# Nanobody substitutions against a Colwelliaceae UPF0033 domain-containing protein

Target, the UPF0033 domain-containing protein from Colwelliaceae: MQKILEYDARLDKCPQVLVNTKLLLKQLNCGEQLTLLLSDPGSKQDIPRLLNKLSISFTQKSIAAHAIEIVIIKE

Starting nanobody, numbered sequentially along the chain: QVQLQESGGGLVQAGGSLRLSCTYSGQVSLIDSVGWFRQAPGKERETVATIDFYSGSTQYADAVKGRFTISRDNAKDTVYLEMNSLKPEDTAVYYCASRSELAPGISEYNWGQGTQVTVSS

All structures and binding effects described here are computed predictions rather than measurements.

## 1. Positions 109 and 110

Consider tyrosine 109 to phenylalanine and asparagine 110 to valine, in the binder's CDR3 loop, which together are predicted to improve binding. The starting design has no reliable placement on the target. Now Phe109 forms a backbone hydrogen bond with target Ile4 and rests against target Glu6, while Val110 grazes target Gln2. This less polar pair becomes part of the reference, the best design so far.

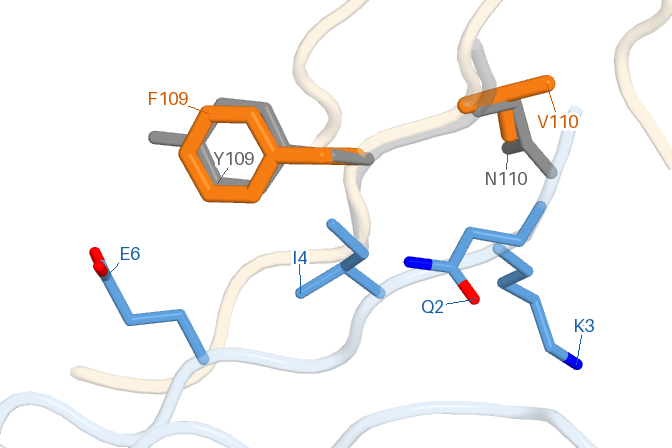
Tyrosine 109 to phenylalanine and asparagine 110 to valine near target Gln2, Lys3, Ile4 and Glu6, with old side chains gray, new ones orange and target residues blue. Each close-up shows one of several predicted models, with close polar atoms joined by dashes; the text follows the consensus of the predictions, so the two can differ.

## 2. Position 109

With phenylalanine 109 to tryptophan, the modelled binder appears to bind much less tightly. Phe109 engages target Ile4 and Glu6, whereas the variant has no dependable pose. The larger ring may be hard to accommodate in this particular sequence. Phe109 stays.

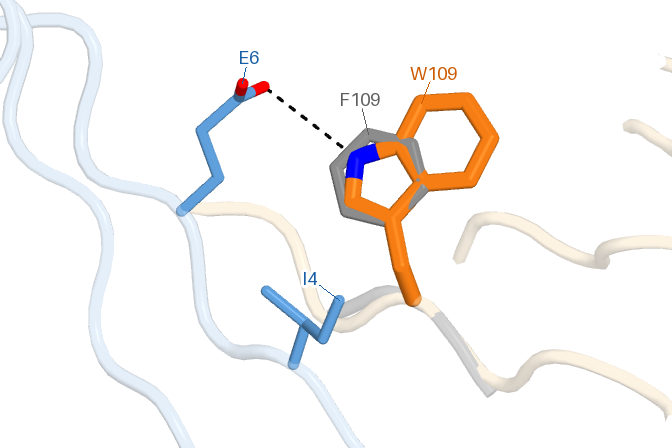
Phenylalanine 109 to tryptophan, with target Ile4 and Glu6.

## 3. Positions 102 and 109

For leucine 102 to tryptophan with phenylalanine 109 to tryptophan, the predicted binding outlook is strongly negative. In the reference, CDR3 residue Leu102 only brushes target Leu5; the variant cannot be placed reliably. Trp109 alone has the same effect, so little can be learned about Trp102. Neither is kept.

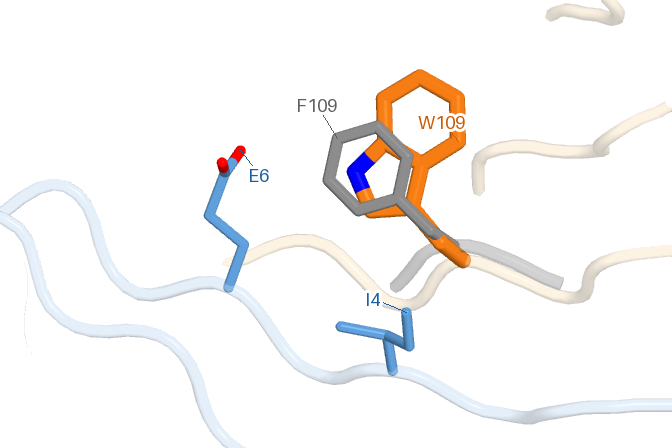
Phenylalanine 109 to tryptophan beside target Ile4 and Glu6.

## 4. Positions 105 and 107

With glycine 105 to valine and serine 107 to isoleucine, this binder is predicted to grip the target far worse. The original CDR3 residues make backbone hydrogen bonds with target Asp8 and Glu6, respectively, but the variant's placement is uncertain. Branched valine may restrict a backbone that glycine leaves flexible, although the substitutions are not separated. Both are discarded.

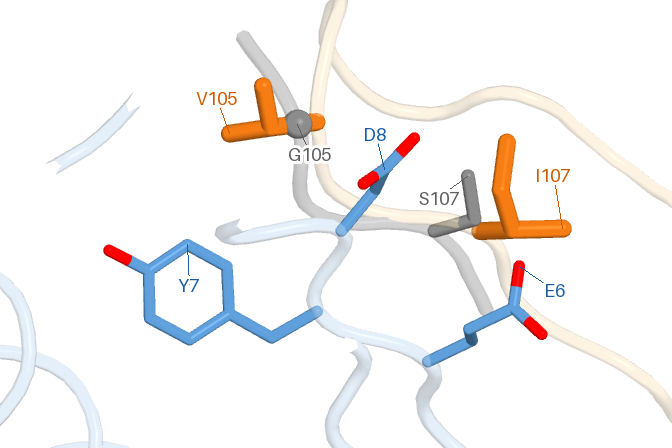
Glycine 105 to valine and serine 107 to isoleucine, with target Glu6, Tyr7 and Asp8.

## 5. Positions 105 and 107

Consider glycine 105 to asparagine and serine 107 to methionine, a pair expected to improve binding. Both backbone bonds persist. Asn105 also lies against target Tyr7 and Asp8 and adds hydrogen bonds to the target's Asp8 backbone and Asp12. Its amide plausibly suits this acidic patch, though Met107 may contribute without adding contacts. Both enter the reference.

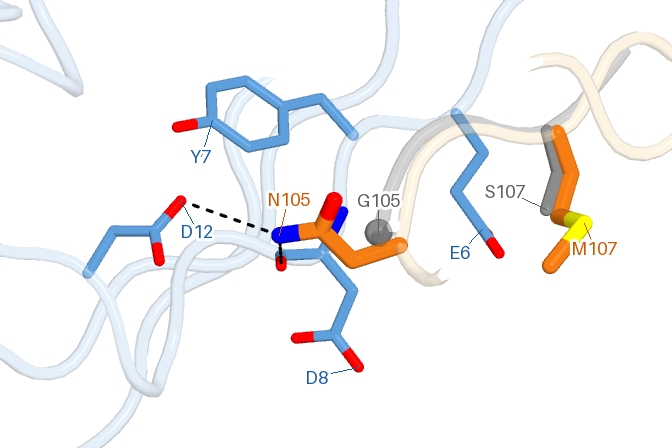
Glycine 105 to asparagine and serine 107 to methionine, with target Glu6, Tyr7, Asp8 and Asp12.

## 6. Positions 28 and 109

With valine 28 to isoleucine and phenylalanine 109 to tryptophan, the binder appears in the prediction to bind far less tightly. Val28, in CDR1, has no stable target contact. Phe109's contacts with target Ile4 and Glu6 give way to an unreliable pose, echoing the earlier Trp109 variants. The reference stands.

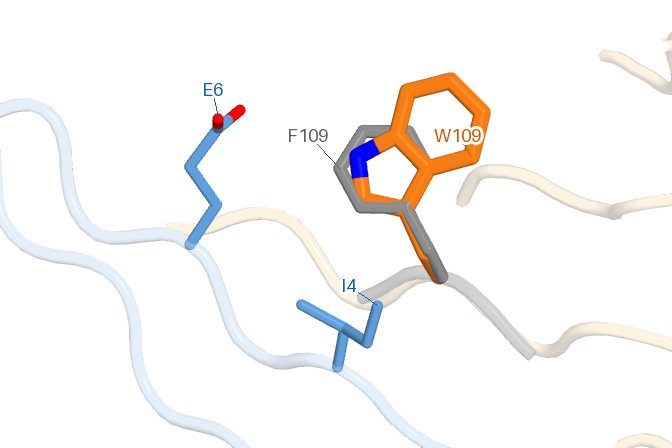
Phenylalanine 109 to tryptophan near target Ile4 and Glu6.

## 7. Positions 32, 107 and 109

For aspartate 32 to asparagine, methionine 107 to isoleucine and phenylalanine 109 to tryptophan, the computed binding outlook is likely positive. Trp109 retains phenylalanine's contacts and adds a hydrogen bond to target Glu6, presumably through its ring NH. Ile107 keeps the backbone bond to target Glu6, and CDR1 position 32 makes no lasting contact before or after.

Tryptophan's effect thus seems to depend on the surrounding sequence. Isoleucine may favor an extended backbone, or Asn32 may act indirectly, but neither is tested alone. All three are carried forward.

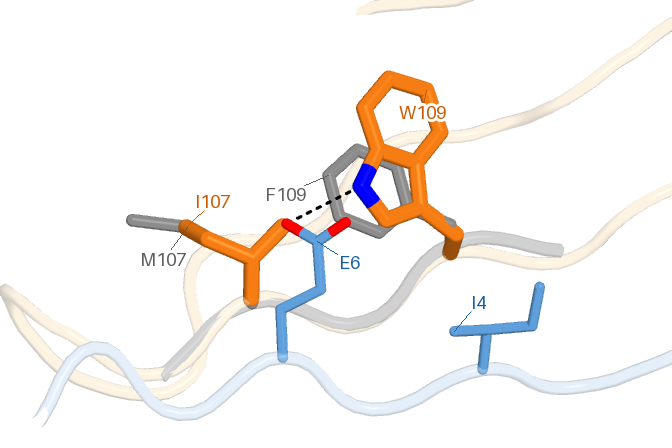
Phenylalanine 109 to tryptophan and methionine 107 to isoleucine, with target Ile4 and Glu6.

## 8. Positions 105, 108 and 109

With asparagine 105 to lysine, glutamate 108 to valine and tryptophan 109 to valine, the predicted grip is much worse. Lys105 trades asparagine's extra hydrogen bonds for a salt bridge with target Asp12, and binder Arg99 gains one with target Glu6. Val108 still touches target Lys3 and Leu5. However, Val109 retains only its backbone bond, and binder Trp111 loses its packing against target Ile4. The new charge pairs apparently cannot offset these losses, and the variant is dropped.

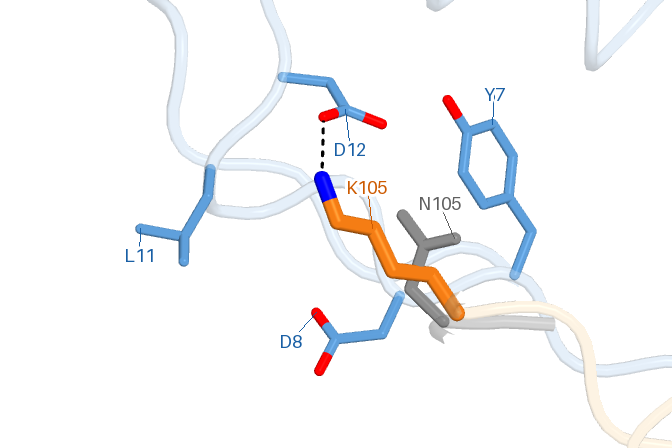
Asparagine 105 to lysine, with target Tyr7, Asp8, Leu11 and Asp12.

## 9. Positions 106 and 107

Consider isoleucine 106 to leucine and isoleucine 107 to phenylalanine, which are predicted to worsen binding sharply. Leu106 still meets target Tyr7 and Leu24, and Phe107 adds packing against target Glu6. Yet binder Trp109 loses its own packing there, and binder Asn105 loses its extra hydrogen bonds to target Asp8 and Asp12. The new shapes may displace these neighbors. Both isoleucines remain.

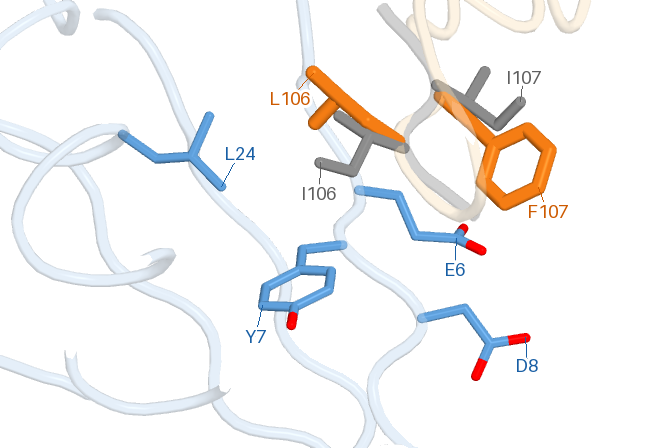
Isoleucine 106 to leucine and isoleucine 107 to phenylalanine, with target Glu6, Tyr7, Asp8 and Leu24.

## 10. Positions 102, 105 and 110

With leucine 102 to methionine, asparagine 105 to leucine and valine 110 to leucine, modelled binding appears much less tight. Leu105 touches target Tyr7 and Leu11 and keeps the backbone bond, but its hydrocarbon side chain cannot hydrogen-bond. Met102 loses the faint contact with target Leu5, position 110 shifts from target Met1 to Lys3, and binder Trp109 stops packing against target Glu6. Any of these may matter, and no substitution is kept.

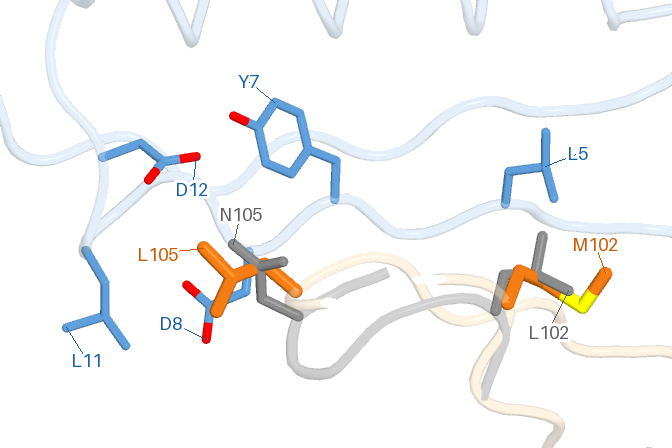
Asparagine 105 to leucine and leucine 102 to methionine, with target Leu5, Tyr7, Asp8, Leu11 and Asp12.

## 11. Positions 105 and 108

For asparagine 105 to histidine with glutamate 108 to isoleucine, the predicted outlook for binding is strongly negative. His105 preserves the packing and backbone pairing but lacks the additional hydrogen bonds to target Asp8 and Asp12, suggesting that polarity alone is insufficient. Ile108 touches target Lys3 and Leu5 as before, though removing a negative charge near that lysine could also be costly. The reference is unchanged.

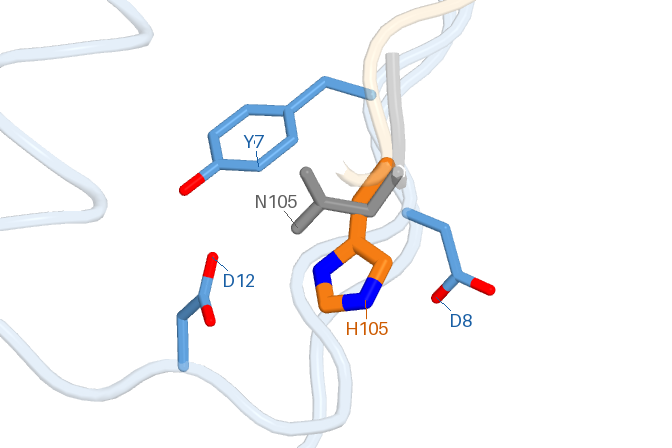
Asparagine 105 to histidine, with target Tyr7, Asp8 and Asp12.

## 12. Position 107

With isoleucine 107 to asparagine, this binder is expected to grip far worse. Ile107 bonds to target Glu6 only through its backbone, so the contacts do not explain why the variant has no credible pose. Asparagine's low preference for extended strands is one possibility. Ile107 stays.

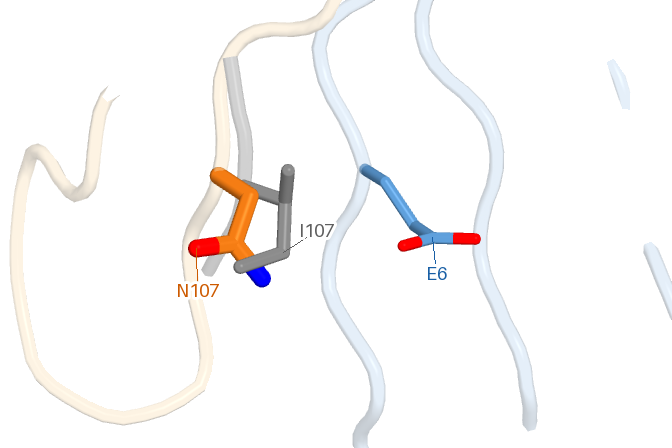
Isoleucine 107 to asparagine beside target Glu6.

## 13. Positions 105 and 107

Consider asparagine 105 to isoleucine and isoleucine 107 to threonine, which are computed to worsen binding greatly. A well-defined pose along target Glu6, Tyr7, Asp8 and Asp12 becomes uncertain. Ile105 lacks the amide and, like Val105 earlier, branches close to the backbone, although Thr107 may share responsibility. Neither is retained.

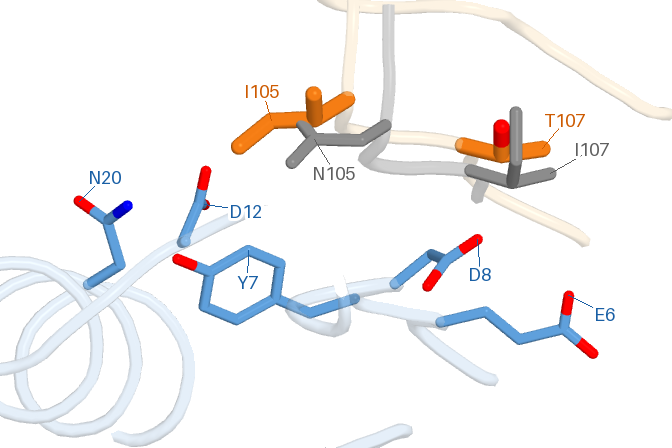
Asparagine 105 to isoleucine and isoleucine 107 to threonine, overlaid on the reference pose, with target Glu6, Tyr7, Asp8 and Asp12.

## 14. Position 106

With isoleucine 106 to valine, the modelled binder appears to bind about as tightly. The shorter side chain gives up target Tyr7 but still reaches target Leu24, suggesting that the Tyr7 contact is dispensable at this position. The reference keeps Ile106.

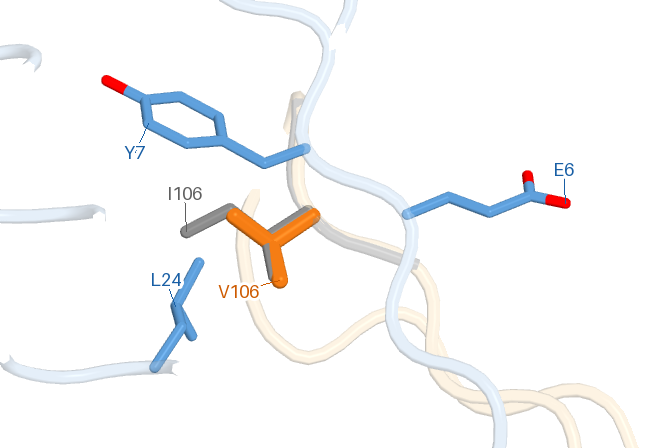
Isoleucine 106 to valine, with target Glu6, Tyr7 and Leu24.

## 15. Position 102

For leucine 102 to tryptophan, the predicted binding outlook is likely positive. Where leucine only skims target Leu5, tryptophan packs against it and extends to Leu24 and Gln27 on a target helix. The broad ring probably covers a largely nonpolar surface that leucine leaves exposed. Trp102 joins the reference.

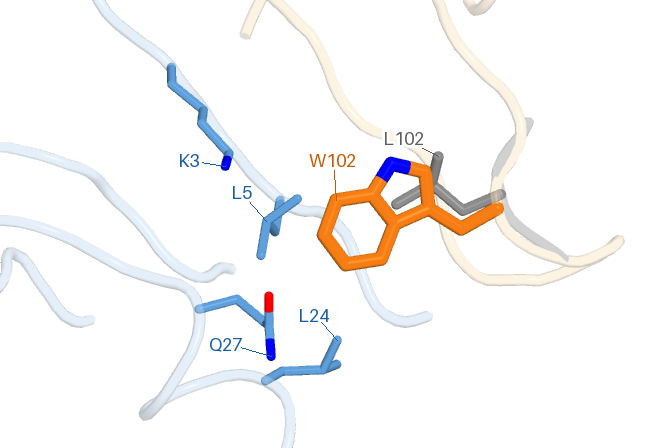
Leucine 102 to tryptophan, with target Lys3, Leu5, Leu24 and Gln27.

## 16. Positions 102, 105 and 106

With tryptophan 102 to leucine, asparagine 105 to lysine and isoleucine 106 to glycine, the binder is predicted to grip much worse. No reliable pose remains. The substitutions remove the ring spanning target Leu5, Leu24 and Gln27, the amide near target Asp12, and the side chain against target Tyr7 and Leu24. Their effects cannot be separated, and all are discarded.

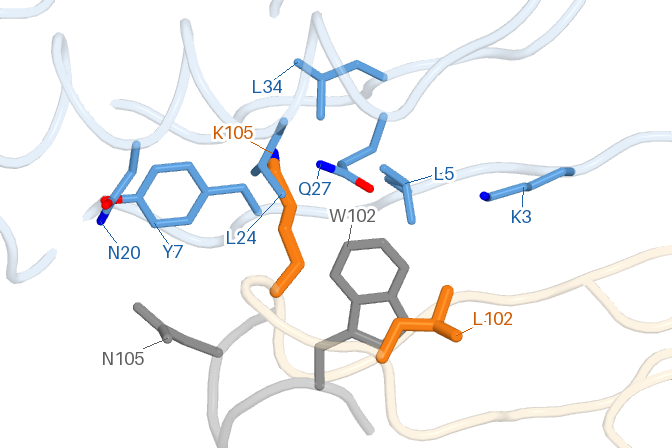
Asparagine 105 to lysine and tryptophan 102 to leucine, overlaid on the reference pose, with target Leu5, Tyr7, Leu24 and Gln27.

## Final design and target preferences

Variant 15 is the best overall, with a confidently modelled interface and far better predicted binding than the start.

Final sequence: QVQLQESGGGLVQAGGSLRLSCTYSGQVSLINSVGWFRQAPGKERETVATIDFYSGSTQYADAVKGRFTISRDNAKDTVYLEMNSLKPEDTAVYYCASRSEWAPNIIEWVWGQGTQVTVSS

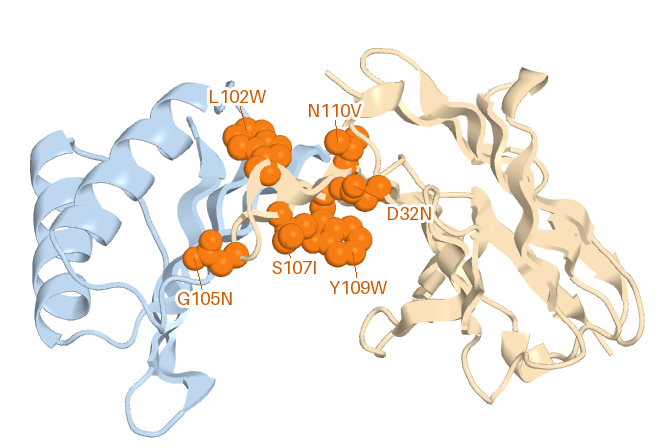
The whole final complex, with the target pale blue, the binder pale orange and side chains that differ from the start as orange spheres.

The predictions favor a binder that runs along the target's N-terminal strand, with binder Asn105, Ile107, Trp109 and framework Trp111 making backbone hydrogen bonds to target Asp8, Glu6, Ile4 and Gln2, respectively. Binder Glu108 lies against target Lys3 and Leu5, while Val110 and framework Gln3 contact target Met1.

The preferred binder side chains are a large aromatic at 102 to span target Leu5, Leu24 and Gln27, a small amide at 105 for target Asp8 and Asp12, and isoleucine or valine at 106 against target Leu24. Tryptophan at 109 suits target Glu6, but is favored only in designs that also carry Ile107 and Asn32.

The predictions argue against asparagine at binder position 107. They also disfavor replacing Asn105, shrinking Trp109 to valine or pairing Leu106 with Phe107, although that evidence comes from combined substitutions. New salt bridges or packing appear to offer little when they cost established hydrogen bonds along the strand.